Interviewer: The target is a MoaD/ThiS family protein from Pseudomonadota.

Target sequence: MSGTIELRAFMGLTDVFKERQWTNPTFFPLDQEVTGAELMAQLDIPMARVEVIFINRLAIAADDAVIQPGDRVALVPPGVPGPHRYLLGFKNRKD

Starting minibinder: MSEAERARRRAEIMELARRLIRHAMLGVLIAMDPEAYPDRRRRFREGYALAREARRRARRETDPELKREYRQVLRIVRMLEEILRQAEAAQ

Designer: All structures and binding effects here are computed predictions, not experimental measurements.

Interviewer: The first round is M14E. In the binder's first helix, M14 lies against target H84, Y86 and L87. How would the change affect engagement with the target?

Designer: It strengthens predicted engagement, and the variant becomes the parent for further changes. E14 keeps touching Y86 and hydrogen-bonds to both H84 and Y86, whose polar groups probably suit a carboxylate better than methionine.

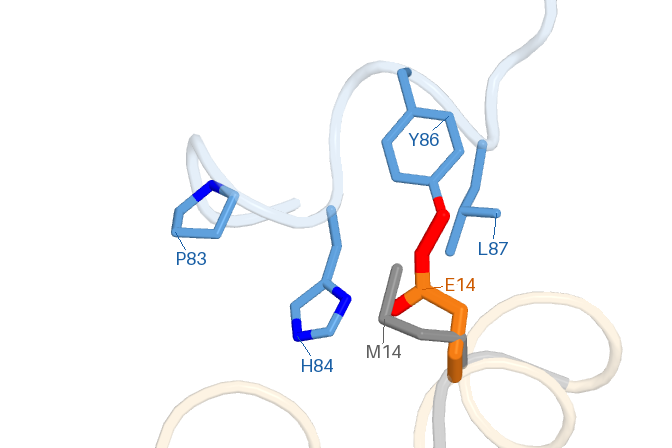
M14E beside target H84, Y86 and L87, with the old side chain gray, the new one orange and target residues blue. Throughout, dashed lines are the polar contacts of just the one model drawn; only those that persist from model to model count as bonds in the text.

Interviewer: Next is M32R/I76L. Binder M32 touches target F54, R72, V73 and A74, with a backbone hydrogen bond to R72. Binder I76, in the third helix, meets target V80, P81 and H84. Harmful or helpful?

Designer: Very harmful, by prediction, so the parent stays. No reliable bound arrangement emerges. Arginine may fit poorly in methionine's largely nonpolar site, but either change could be responsible.

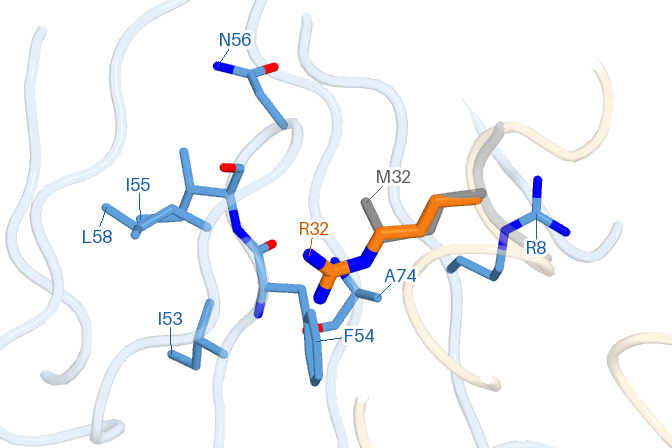
M32R overlaid on the parent's pose, near target R8, F54 and A74.

Interviewer: E14D shortens the binder side chain that hydrogen-bonds to target H84 and Y86. What is the expected affinity change?

Designer: A large decrease, so E14 stays. D14 only grazes H84, and binder Q72 loses its contact with target P83 and its hydrogen bond to H84. The charge is the same, so reach probably matters.

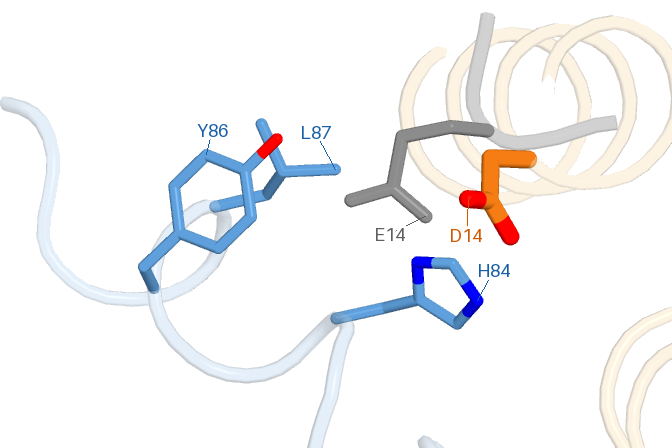
E14D with target H84, Y86 and L87.

Interviewer: In R22E/D33E, binder R22 in the first helix has no steady partner, while loop residue D33 forms a salt bridge with target R57. True or false: the pair weakens binding.

Designer: False; predicted binding barely shifts, and neither change is kept. E22 brushes target R93, and E33 bridges to both target R57 and R72. Competition from water may make the extra bridge worth little.

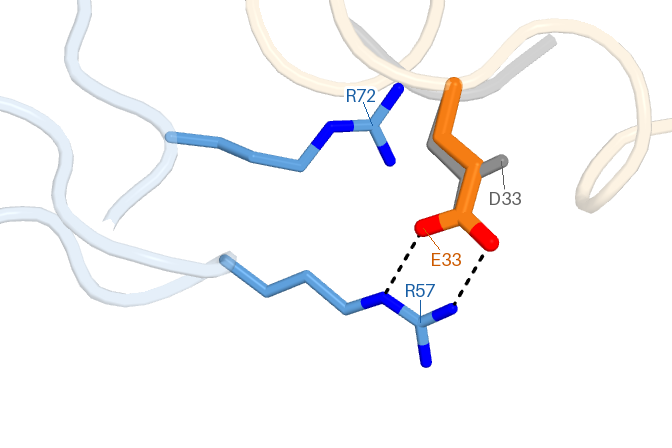
D33E with target R57 and R72.

Interviewer: Binder M25, in the first helix, rests on target F54 and L88. Would M25K bind any differently from the parent?

Designer: Essentially no differently in the model, so it is set aside. K25 keeps both contacts, presumably through its hydrocarbon stem, and hydrogen-bonds to the L88 backbone. Binder D33 loses its bridge to target R57, possibly offsetting that gain.

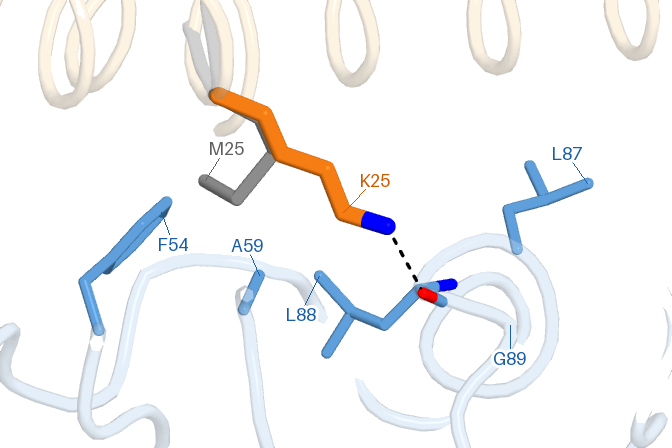
M25K near target F54, L88 and G89.

Interviewer: Is D33E alone, lengthening the binder residue paired with target R57, expected to enhance or reduce affinity?

Designer: It is expected to do neither, and the parent stands. E33 keeps R57 while also pairing with and leaning on target R72. Meanwhile, target H84 loses its contact with binder A17 and its hydrogen bond with binder Q72.

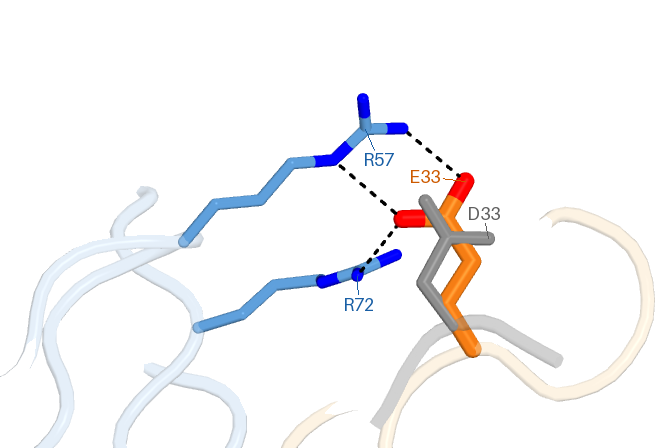
D33E beside target R57 and R72.

Interviewer: Binder I21, in the first helix, sits against target V80 and L87, while loop residue A36 skims target R57. How would I21K/A36V alter engagement?

Designer: It weakens modelled engagement and is dropped. V36 still skims R57, but K21 only brushes target R85, Y86 and L87. The binder shifts, and its E14 loses its hold on target H84 and Y86. A charge on a nonpolar patch is a plausible cause, though neither change is isolated.

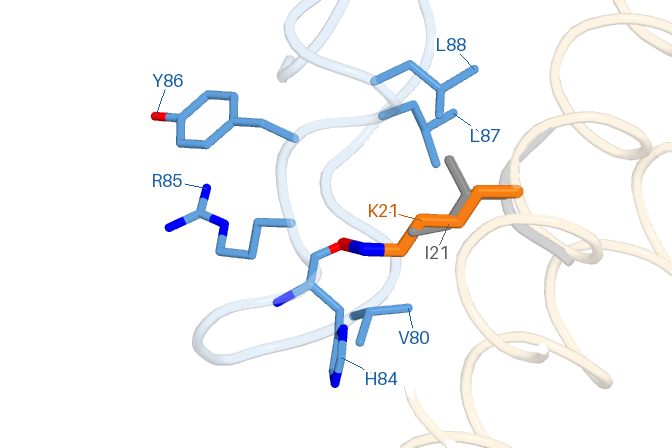
I21K near target V80, R85, Y86 and L87.

Interviewer: I21V trims that same binder isoleucine against target V80 and L87. Is that harmful or helpful?

Designer: Neither, the predictions suggest, so I21 remains. Valine keeps both contacts, and a slightly smaller nonpolar side chain seems sufficient here.

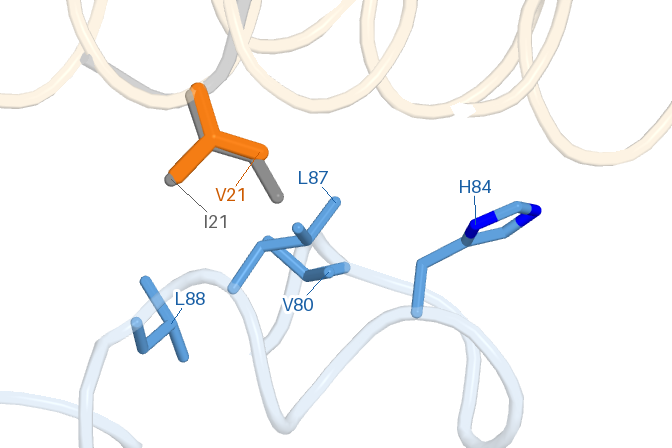
I21V with target V80, L87 and L88.

Interviewer: Binder L29, late in the first helix, touches target F54 and R57. What affinity change is expected for L29V?

Designer: None to speak of, and the parent is retained. V29 reaches the same residues, and binder D33 now also rests against R57. Leucine's extra length appears dispensable.

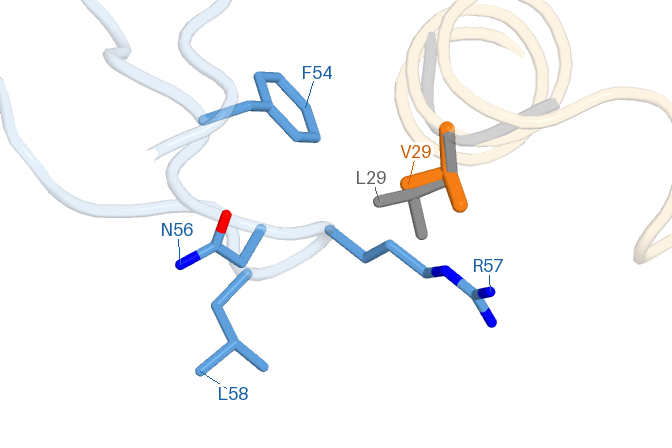
L29V beside target F54 and R57.

Interviewer: Binder A31, near that helix's end, lies against target F10. True or false: A31F makes a weaker binder.

Designer: True, it is predicted to be far weaker, so alanine stays. F31 touches target R8 as well as F10, and those contacts alone don't explain the loss. The ring may be too bulky for so close an approach.

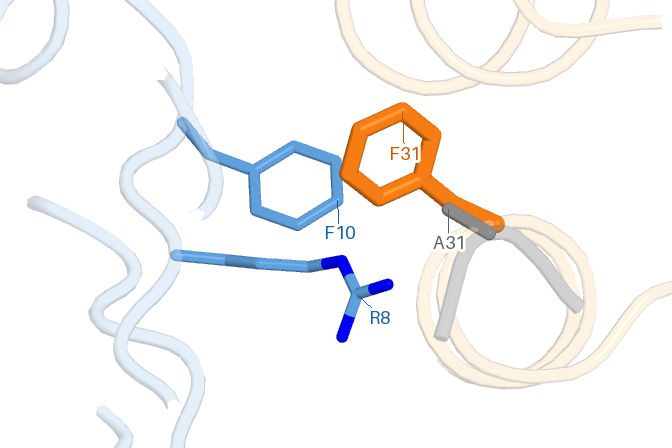
A31F with target R8 and F10.

Interviewer: M25K/D33E combines changes to the binder methionine on target F54 and L88 and the aspartate paired with target R57. Would it bind differently from the parent?

Designer: No, computed binding is about the same, and the pair is not adopted. K25 keeps its contacts and bonds to the L88 backbone, while E33 bridges target R57 and R72. Binder Q72 loses its hydrogen bond to target H84. Added polar contacts need not bring a net gain.

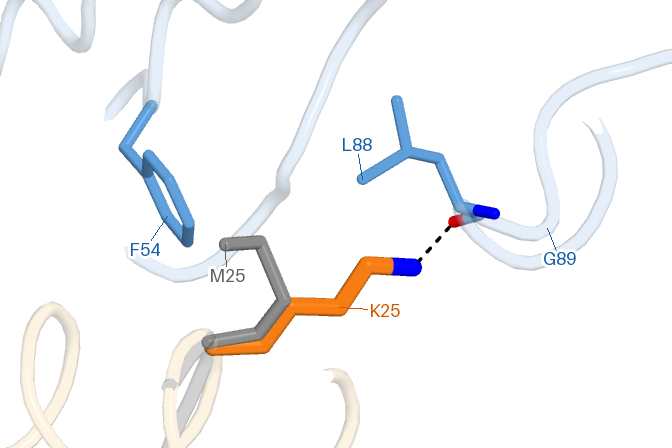
M25K with target F54, L88 and G89.

Interviewer: Binder E82, in the third helix, leans on target M11. Is E82I expected to enhance or reduce affinity?

Designer: It is expected to enhance it, and it joins M14E in the new parent. I82 also touches M11, and a nonpolar side chain probably suits that methionine better. The gain comes despite lost hydrogen bonds from binder Q72 to target H84 and from binder Q86 to the target's A9 backbone.

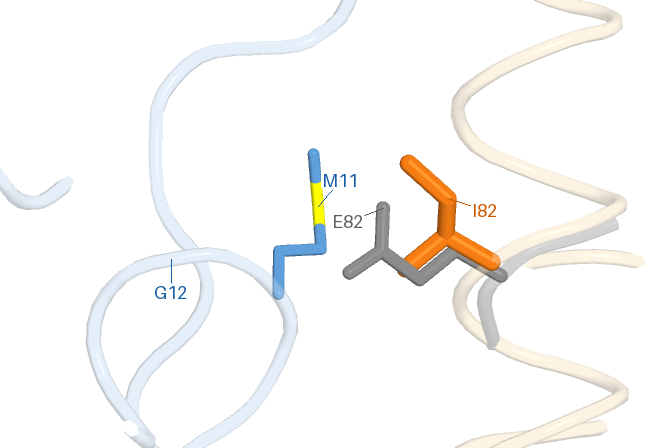
E82I beside target M11 and G12.

Interviewer: Binder A31 touches target F10 and makes a backbone hydrogen bond to target R8, while binder I76 meets target V80, P81 and H84. What would A31L/I76K do to engagement?

Designer: It greatly weakens predicted engagement, so the parent stays. The model cannot place this binder with confidence. Bulk at 31 would echo A31F, and a charge at 76 would face mostly nonpolar neighbors, but their effects can't be separated.

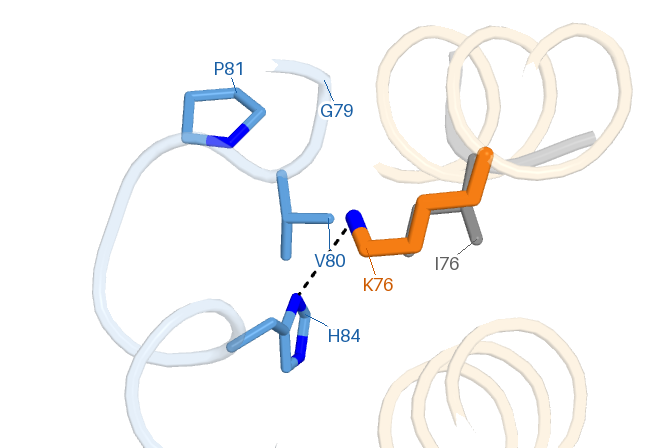
I76K with target V80, P81 and H84.

Interviewer: In the parent carrying I82, binder D33 still pairs with target R57. Is D33E harmful or helpful here?

Designer: Apparently neither, as modelled, and D33 stays. E33 again adds a bridge to target R72, which suggests that either acid serves this loop about equally well.

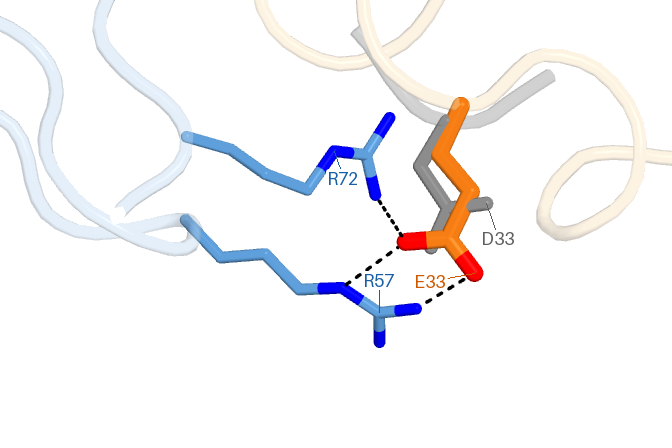
D33E near target R57 and R72.

Interviewer: Binder R18, in the first helix, lies along target L87. What is the expected affinity change for R18Q?

Designer: Nothing appreciable, so R18 is kept. Glutamine also rests on L87, so the contact probably depends on the side chain's stem more than its charge.

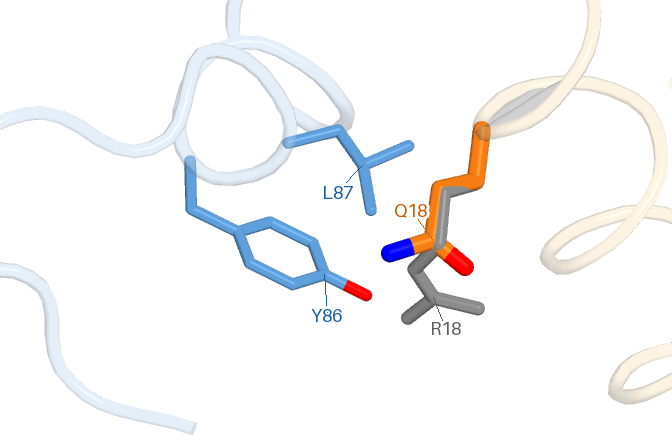
R18Q with target Y86 and L87.

Interviewer: In the first helix, binder A24 has no steady target contact, and M25 touches target F54. True or false: A24Y/M25K weakens binding.

Designer: False, predicted binding is stronger, and both changes enter the parent. Y24 reaches target F54, V76, V80 and L88, while K25 keeps F54 and bonds to the L88 backbone. Binder I21 and I76 give up contact with V80, and binder V28 with V76. The ring plausibly fills a nonpolar hollow. M25K alone makes little difference in an earlier parent, which points toward tyrosine, but without A24Y alone a joint effect remains possible.

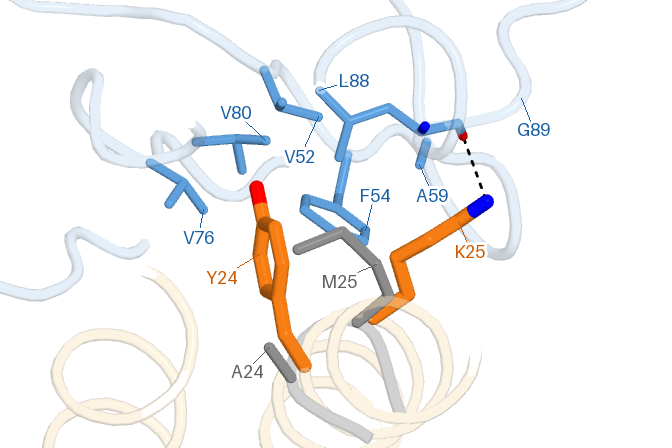
A24Y/M25K among target F54, V76, V80 and L88.

Interviewer: Now K25M/M32I. Binder K25 touches target F54 and bonds to the L88 backbone. Binder M32 contacts target F54, R72, V73 and A74. Would this variant bind any differently?

Designer: Yes, more weakly by prediction, so the parent stands. M25 touches target F54, A59 and L88 without the hydrogen bond. I32 keeps A74 and R72, including the backbone bond, but loses F54 and V73, and binder Y24 loses target V80. Branched isoleucine may lack methionine's reach, though both changes could contribute.

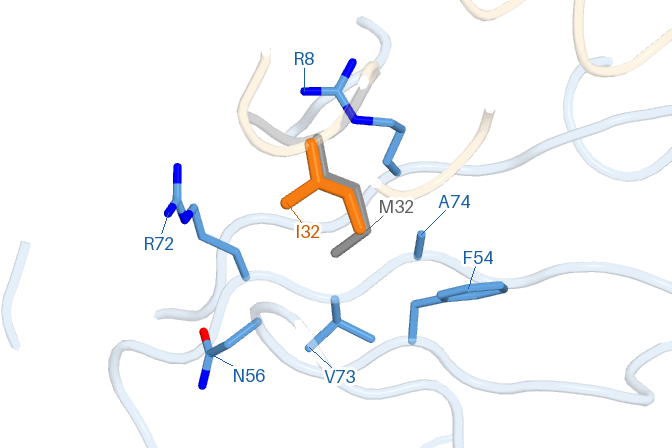
M32I with target F54, R72, V73 and A74.

Interviewer: Which design comes out best overall?

Designer: The one carrying M14E/A24Y/M25K/E82I. It is predicted to bind far better than the start, with a confidently modelled interface.

Final sequence: MSEAERARRRAEIEELARRLIRHYKLGVLIAMDPEAYPDRRRRFREGYALAREARRRARRETDPELKREYRQVLRIVRMLEIILRQAEAAQ

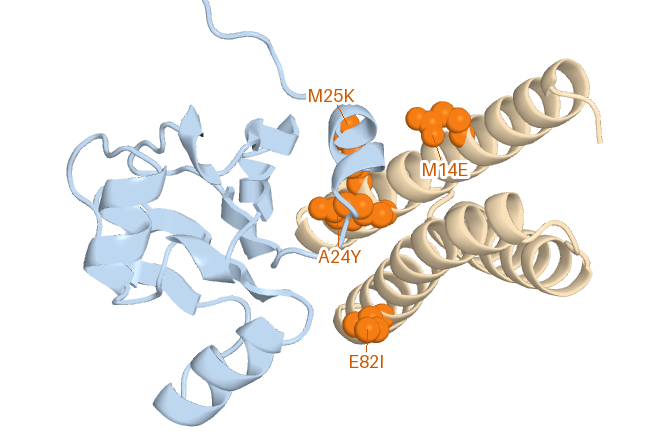
The final complex, with the target pale blue, the binder pale orange and side chains that differ from the start as orange spheres.

Interviewer: What does this target want from a binder?

Designer: The predictions favor two helices covering its nonpolar surface. On the first, binder Y24, V28, L29 and M32 gather around target F54, and binder I21 meets target L87 and L88. On the third, binder I76 rests on target P81 and H84, while binder M79, I82 and I83 surround target M11. Isoleucine is favored over glutamate at 82, as is tyrosine at 24 together with lysine at 25 over the original pair. The clearest polar preference is glutamate at binder position 14, long enough to hydrogen-bond to target H84 and Y86.

The binder is modelled to tolerate glutamine at 18, valine at 21 or 29, and either acid at 33, where an extra salt bridge brings no clear gain. The predictions argue against shortening E14 or putting bulk at 31, opposite target F10. Less certainly, since the evidence comes from paired changes, they favor keeping methionine at 32 and isoleucine at 76, and avoiding positive charge at 21, 32 and 76.